A tyrosine juts from one end of a helical surface on this Bacillales sigma factor, next to a strip of nonpolar side chains flanked by polar and charged ones. The binder facing it is a 90-residue minibinder. All structures and all shifts in binding described here come from computation, not from measurement.

Target sequence: MNIKLGLVARAKAGDSDAFQMLIHQEKANLYKMAFVYTRNEDDALEVFQETVYKALISISTLKDDQYVTTWLTRVLINTSVQHRGSGLSFRGLV

Starting binder: QDEIDKLIKKIKKTLKKSTDPKDIKFLKTLLRLAKKLQKKAKKMAKPKNKKKWKIIIKISLELIKDMFEDLKKKNGKKGKKKKGKKKKKK

Computed backbone of the complex, before any changes:
Amino acid sequence: MNIKLGLVARAKAGDSDAFQMLIHQEKANLYKMAFVYTRNEDDALEVFQETVYKALISISTLKDDQYVTTWLTRVLINTSVQHRGSGLSFRGLV
Amino acid sequence: QDEIDKLIKKIKKTLKKSTDPKDIKFLKTLLRLAKKLQKKAKKMAKPKNKKKWKIIIKISLELIKDMFEDLKKKNGKKGKKKKGKKKKKK
Repeated sequence: MNIKLGLVARAKAGDSDAFQMLIHQEKANLYKMAFVYTRNEDDALEVFQETVYKALISISTLKDDQYVTTWLTRVLINTSVQHRGSGLSFRGLV
Repeated sequence: QDEIDKLIKKIKKTLKKSTDPKDIKFLKTLLRLAKKLQKKAKKMAKPKNKKKWKIIIKISLELIKDMFEDLKKKNGKKGKKKKGKKKKKK
């Protein structure tokens, strides 16, 4: 989608409004996927939030803007595995 | 935070009017998620990365709002018709 590619390019350049608009298009699917891995709504929200945070700090490393949805999915899966395997979601914030 | 309070109030108001058990369960879930987000927003006022976490909180609020609005659209489109749906005994 041409509008999505424009949002990705702006988000990579540090435009936080563009990032938020991009995630707005993806958030329902990301949350549903987080629920698949966590099996409860509360953990799904935590995984979603961690996924979006990691995406915010690393989207500038995305090499091919066309694959932003696949890239976000990979970030979510990795986050879900870390969340389930260690319970580390907020332990490092203290 | 004012926006999270507004959403919580709207969910509570809709919950009081709801009679469908599936809607009640979903609204209670949304209410729990909105309250968890509110607690997190208060905690995140202190961390050094609070600017980035404000973005995450805002996006999370929009997610919960969308789920609530989707429920309302479904019910508004039906015009509050009673479902004549035959329910099996529980």

The binder's third helix lays Ile55, Ile56, Ile59, Leu63 and Met67 along the strip, from the target's Tyr53 past Phe48 to Tyr31. Its second helix faces the target's acidic Glu41, Asp42 and Glu46. Each round mutates the parent, the best binder so far, and is compared with it.

Q: How does the starting design respond to Ile55Val/Glu62Phe/Leu63Met, all in the third helix?

A: It is predicted to bind far worse. Val55 still meets the target's Gln20, and Met63 keeps leucine's contacts with the target's Lys27, Tyr31 and Phe48. Phe62, like the glutamate before it, only grazes the target. Such similar contacts leave the drop unexplained.

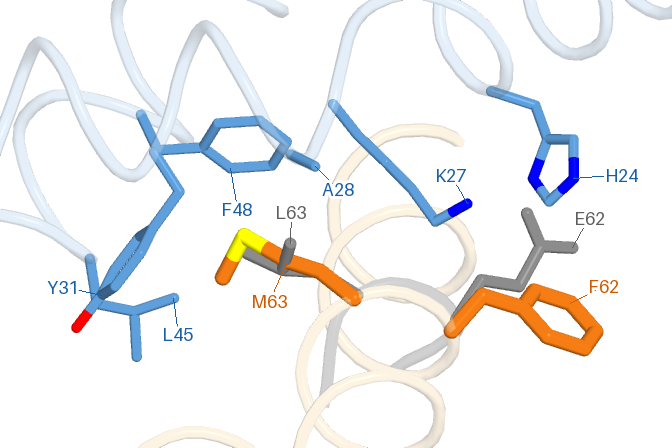
Leu63Met and Glu62Phe near the target's Lys27, Tyr31 and Phe48, with old side chains gray, new ones orange and target residues blue. Only one of the repeated predictions is pictured each time, with dashes for its possible hydrogen bonds; only those that persist from model to model count as bonds in the text.

Q: What comes of Arg32Ile/Lys40Ile/Ile59Leu?

A: Predicted binding is worse. The binder gives up the Arg32 salt bridge to the target's Asp42 and the Lys40 hydrogen bond to its Gln49, although Ile40 now touches its Arg91. Leu59 keeps the same partners. Isoleucine cannot supply either polar bond, which may account for the loss.

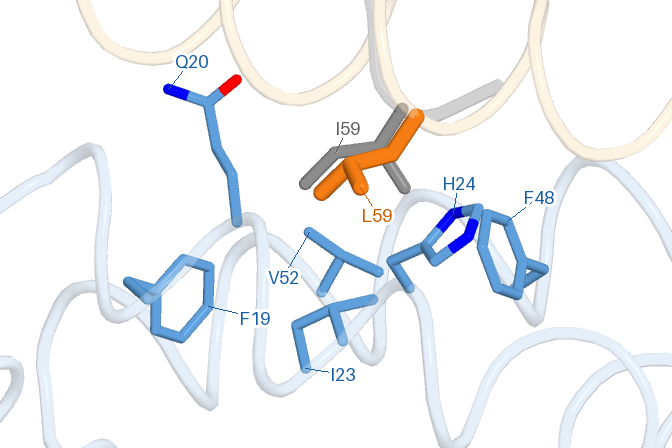
Ile59Leu beside the target's Gln20, Ile23 and Phe48.

Q: How does Leu33Gly/Ile55Val/Met67Gln fare?

A: Far worse binding is predicted. Leu33 lay against the target's Glu41, Asp42 and Leu45, whereas glycine hardly reaches them and also tends to destabilize a helix. Val55 picks up the target's Phe19 and Leu56, and Gln67 stays on its Tyr31. Removing the leucine side chain is a plausible cause, though not an isolated one.

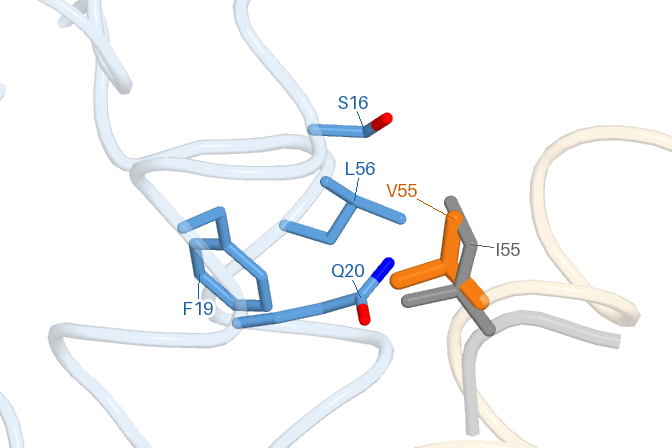
Ile55Val near the target's Phe19, Gln20 and Leu56.

Q: What happens with Arg32His/Lys40Val/Ile55Tyr?

A: This variant is predicted to bind far worse. His32 offers the target's Asp42 a hydrogen bond in place of a salt bridge, and Val40 loses the link to its Gln49. Tyr55 spreads onto the target's Phe19 and Val52, but the extra contact apparently cannot offset the other changes.

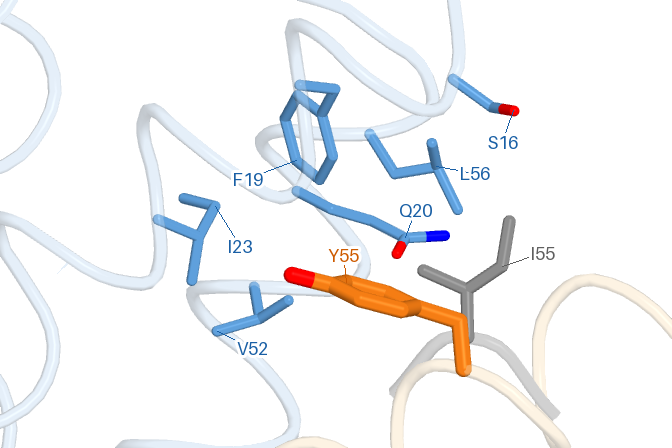
Ile55Tyr among the target's Phe19, Gln20 and Val52.

Q: Where does Ile56Asp/Lys58Leu/Leu63Lys leave the binder?

A: Predicted binding is far worse, and the complex cannot be modelled with confidence. In the parent, Ile56 sits on the target's Gln49, Val52 and Tyr53, and Leu63 on its Lys27, Tyr31 and Phe48. Charges would probably be costly to bury in either place. Leucine also cannot make the Lys58 hydrogen bond to the target's Gln20.

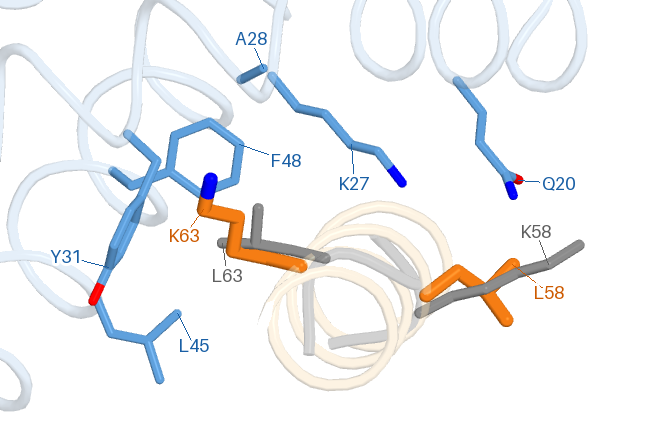
Leu63Lys and Lys58Leu with the target's Gln20, Lys27, Tyr31 and Phe48.

Q: What is the effect of Trp53Val/Glu62Asp?

A: The design is predicted to bind better and becomes the parent. Trp53 rested on the target's Tyr53, while the smaller valine only brushes its Leu93. Asp62 remains marginal, near the target's Lys27, and the binder's Ile55 gains the target's Phe19. Shedding the bulky ring may let the helix settle, but the two mutations are not tested separately.

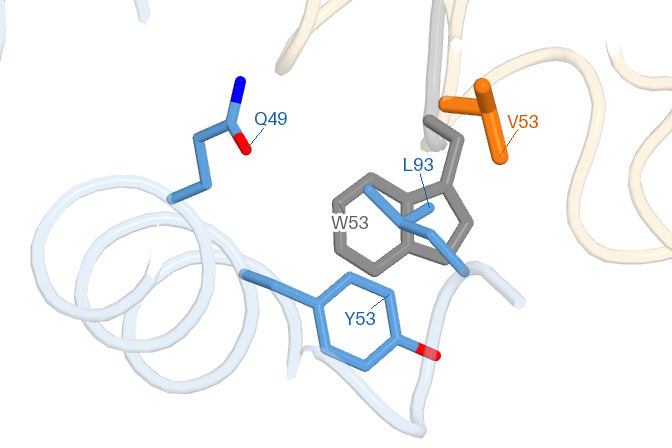
Trp53Val near the target's Gln49, Tyr53 and Leu93.

Q: How does this parent take Leu33Ile/Lys36Phe/Met67Glu?

A: It is predicted to bind far worse, with no reliable bound arrangement. Phenylalanine cannot form the Lys36 salt bridge to the target's Glu46, and glutamate brings a charge where Met67 lay on the target's Tyr31. Isoleucine also reshapes the side chain facing the target's Leu45. Any of these could contribute.

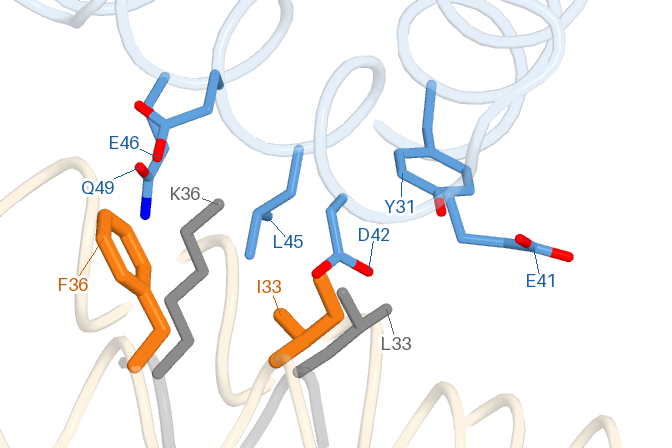
Leu33Ile and Lys36Phe, laid onto the earlier design's pose, near the target's Asp42, Leu45 and Glu46.

Q: What does Thr29Val/Ile56Val do?

A: Predicted binding is about the same, and the parent is kept. Val29 touches the target's Glu41 as threonine did. Val56 retains the target's Gln49, Val52 and Tyr53 and adds its Phe90. Elsewhere the binder loses the Lys36 salt bridge and gains a hydrogen bond from Asn49. Both valines preserve a branch close to the backbone, which may explain the tolerance.

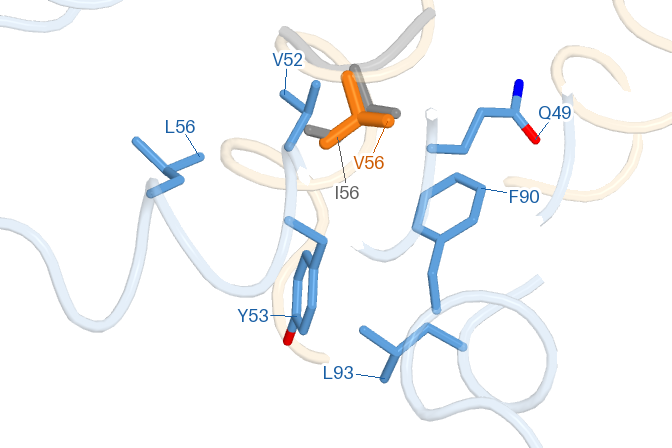
Ile56Val against the target's Gln49, Val52, Tyr53 and Phe90.

Q: And Ile56Ala/Ile59Leu/Leu63Ile, along the nonpolar strip?

A: The prediction is for far worse binding. Ala56 holds only the target's Tyr53 and Leu59 only its Ile23, although Ile63 adds its Leu45. The binder's Ser60 also loses its hydrogen bond to the target's Gln49. All three replacements are nonpolar, so size and shape seem to matter here as well.

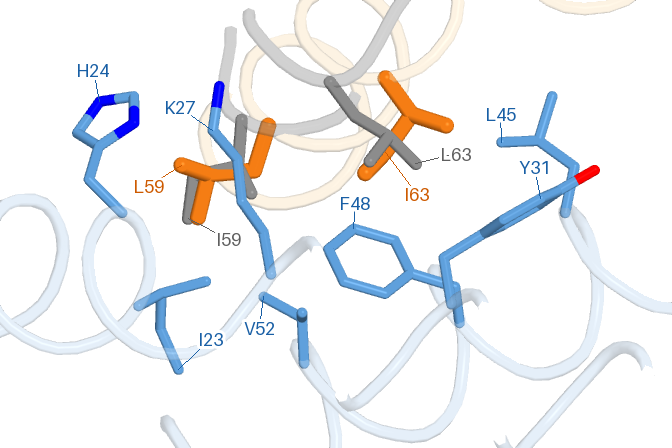
Ile59Leu and Leu63Ile near the target's Ile23, Tyr31, Leu45 and Phe48.

Q: What follows from Leu37Tyr/Asn49Gln?

A: The binder is predicted to bind far worse. Tyr37 presses on the target's Gln49, which leucine merely skimmed, and the binder's Lys40 loses its hydrogen bond to that residue. Leu33 also lets go of the target's Asp42. The ring may crowd the second helix, while the new glutamine at binder position 49 finds no lasting partner.

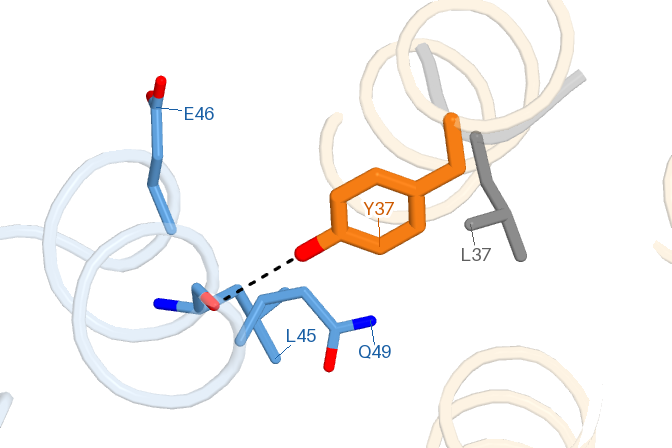
Leu37Tyr by the target's Leu45, Glu46 and Gln49, with the old binder laid onto the new pose.

Q: What results from Lys36Asp/Leu63Phe?

A: Modelled binding becomes far worse. Lys36 paired with the target's Glu46, whereas Asp36 makes no stable contact and is probably repelled by the acidic patch. Phe63 keeps leucine's partners and adds the target's Leu45, so the contacts point more toward the charge reversal, without clearing the larger ring.

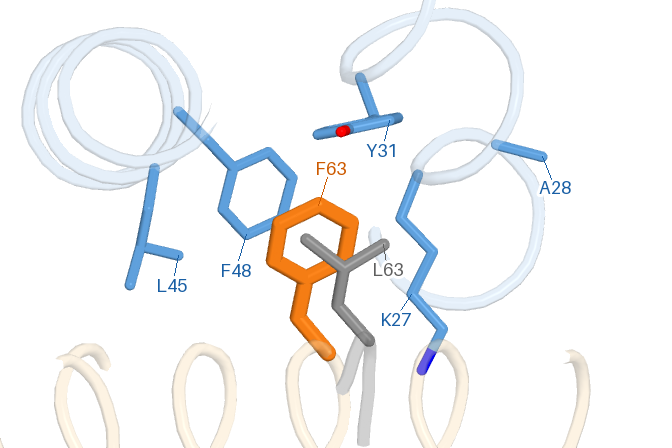
Leu63Phe among the target's Lys27, Tyr31, Leu45 and Phe48.

Q: How about Thr29Gly/Asp66Ser?

A: These mutations give worse predicted binding. Gly29 all but loses the target's Glu41, and Ser66 exchanges a salt bridge with its Lys27 for a hydrogen bond. The binder's Asp62 gains a hydrogen bond to the target's His24, which apparently does not make up for the lost packing and charge pairing.

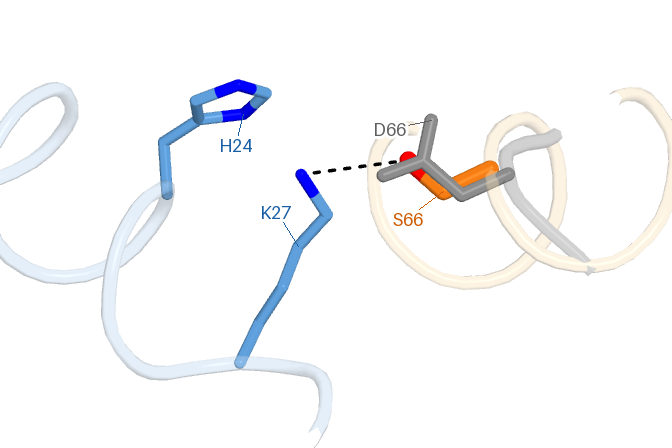
Asp66Ser beside the target's His24 and Lys27.

Q: What does the binder make of Arg32Lys/Val53Ile/Ile56His?

A: It is expected to bind far worse, and its placement is too uncertain to give new contacts. Lysine keeps the charge that Arg32 presented to the target's Asp42, and isoleucine only modestly enlarges the peripheral Val53. Histidine is the sharpest change, putting a polar ring where Ile56 met the target's Val52 and Tyr53, and so is the likeliest suspect.

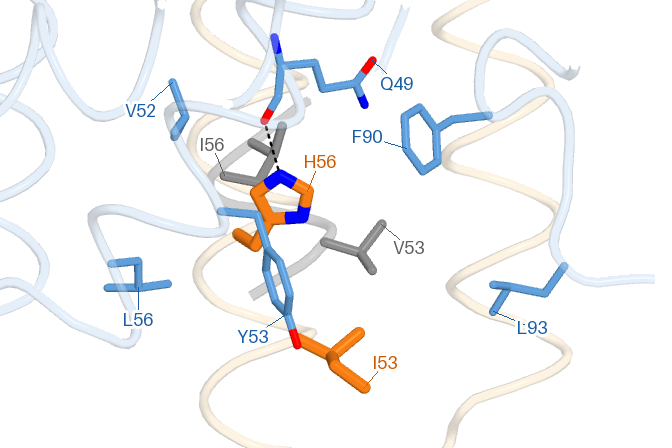
Ile56His and Val53Ile near the target's Val52, Tyr53, Phe90 and Leu93.

Q: How does Val53Met/Ile55Val/Ser60Ala compare?

A: Predicted binding is worse than the parent's. Ala60 still touches the target's Gln49 but lacks the hydroxyl that bonded to it. Val55 keeps the target's Gln20 while losing its Phe19 and Leu56, and Met53 makes only glancing contact. The missing bond and thinner packing could both play a part.

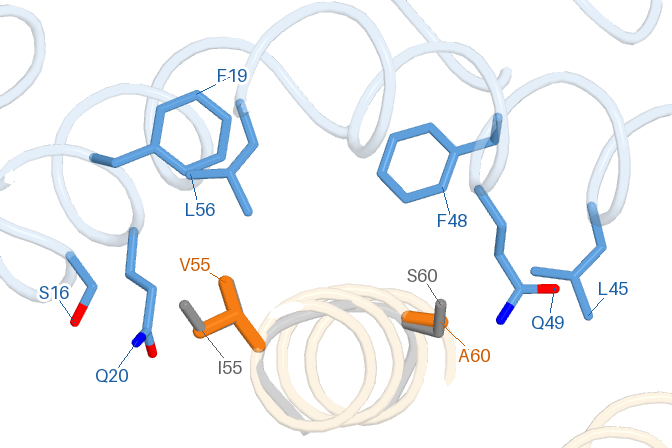
Ile55Val and Ser60Ala with the target's Phe19, Gln20, Gln49 and Leu56.

Q: What is the outcome of Ile56Leu/Leu63Glu/Asp66Ala?

A: Binding is predicted to be far worse, and no trustworthy complex emerges. Glu63 would bring a charge to the target's Tyr31 and Phe48, and Ala66 cannot pair with its Lys27. Leu56 remains nonpolar but branches differently. The result echoes the earlier round with lysine at binder position 63.

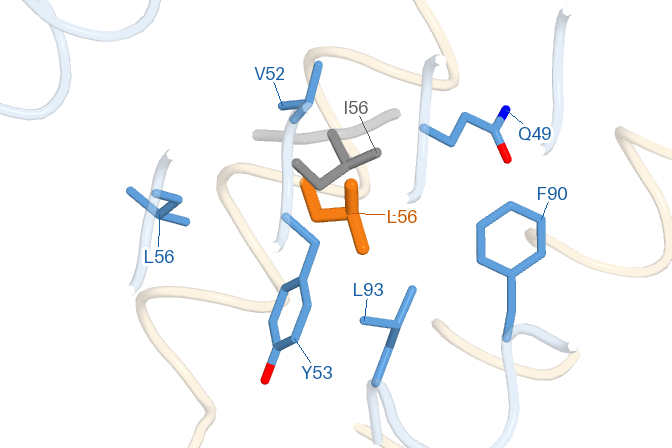
Ile56Leu near the target's Gln49, Val52 and Tyr53.

Q: What about Ile55Met/Ile56Leu?

A: The pair is predicted to bind worse. Met55 keeps the target's Phe19, Gln20 and Leu56, but the new leucine at binder position 56 loses the target's Gln49. The binder's Lys52 also slips off the target's Ile57. As valine is tolerated at position 56, that spot may prefer a branch close to the backbone.

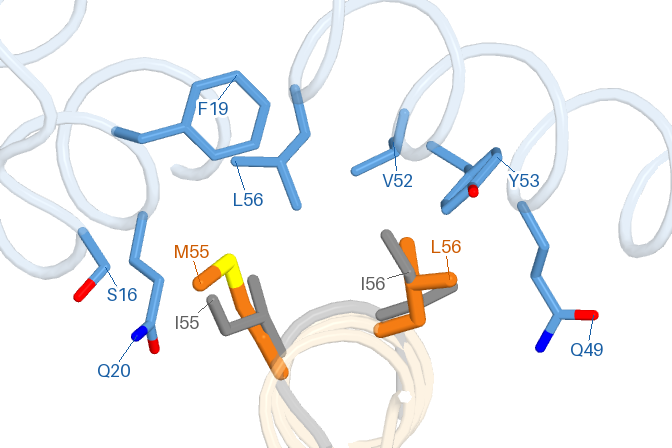
Ile56Leu and Ile55Met by the target's Phe19, Gln20, Val52 and Tyr53.

Q: How does Lys43Glu/Lys52Arg/Asp66Asn turn out?

A: Worse binding is predicted. Arg52 matches lysine's contacts with the target's Tyr53, Leu56 and Ile57, but Glu43, in a binder loop, leaves the target's Val94. Neutral Asn66 hardly touches the target's Lys27. As with serine and alanine at position 66, losing the salt bridge is a likely contributor.

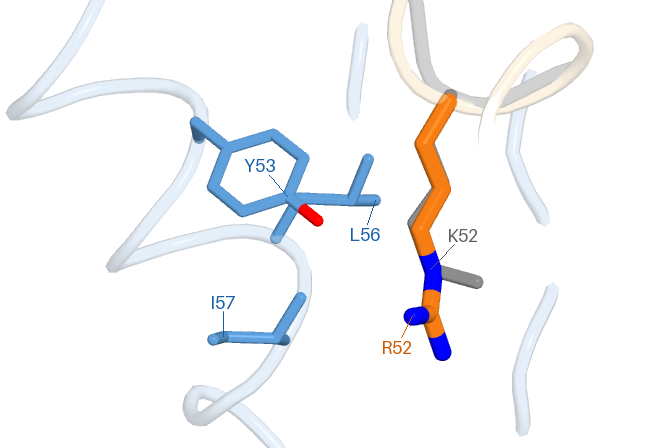
Lys52Arg against the target's Tyr53, Leu56 and Ile57.

Q: What changes with Lys10Asp/Thr29Val/Lys40Gln?

A: This design is predicted to bind better and replaces the parent. Gln40 gives up a salt bridge that lysine makes with the target's Glu46 in the parent, but keeps the hydrogen bond to its Gln49 and touches its Val94. Val29 stays on the target's Glu41, with which the binder's Arg32 now forms a salt bridge. Position 10, in the first helix, has no lasting target contact before or after. Keeping the Gln49 bond, which isoleucine and valine lost, may help, but no single mutation can be credited.

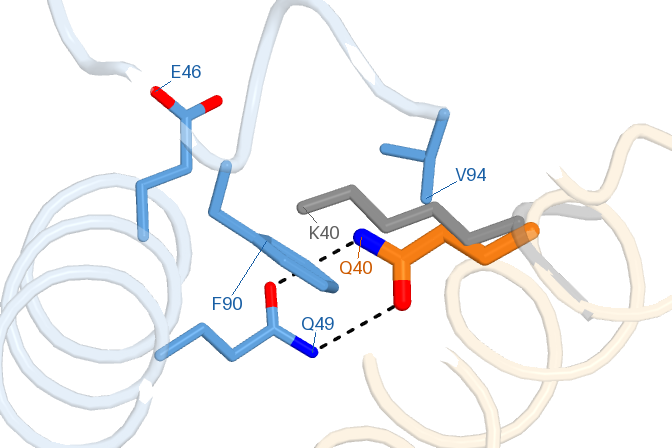
Lys40Gln near the target's Glu46, Gln49, Phe90 and Val94.

That design is the best overall, carrying Lys10Asp/Thr29Val/Lys40Gln/Trp53Val/Glu62Asp. Its interface is modelled with confidence, and it is predicted to bind better than the start.

Final binder: QDEIDKLIKDIKKTLKKSTDPKDIKFLKVLLRLAKKLQKQAKKMAKPKNKKKVKIIIKISLDLIKDMFEDLKKKNGKKGKKKKGKKKKKK

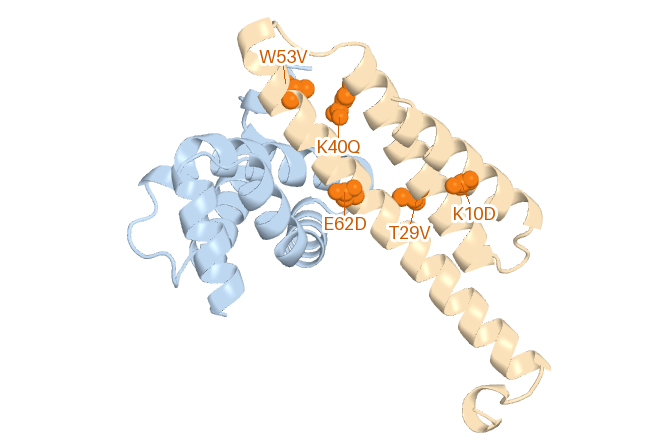
The whole final complex, with the target pale blue, the binder pale orange and side chains that differ from the start as orange spheres.

Because mutations always come in groups, each preference is an inference. The predictions favor a closely fitted nonpolar face on the binder's third helix: Ile55 against the target's Gln20 and Leu56, isoleucine or valine at 56 against its Val52 and Tyr53, Ile59 against its Ile23 and Phe48, and Leu63 and Met67 against its Tyr31. A compact valine suits binder position 53, in company with Asp62, and Leu33 covers the target's Leu45.

Around this core, the predictions favor complementary polar partners: Arg32 and Lys36 for the target's Glu41, Asp42 and Glu46, Asp66 for its Lys27, and Ser60 and Gln40 for its Gln49. They disfavor charges at binder positions 56 and 63, glycine at 29 or 33, a bulky ring at 37, and swaps that remove the salt bridges at 32, 36 or 66. Even other nonpolar side chains at 55, 59 and 63 appear only in designs predicted to bind worse, so the original shapes are the safer choice.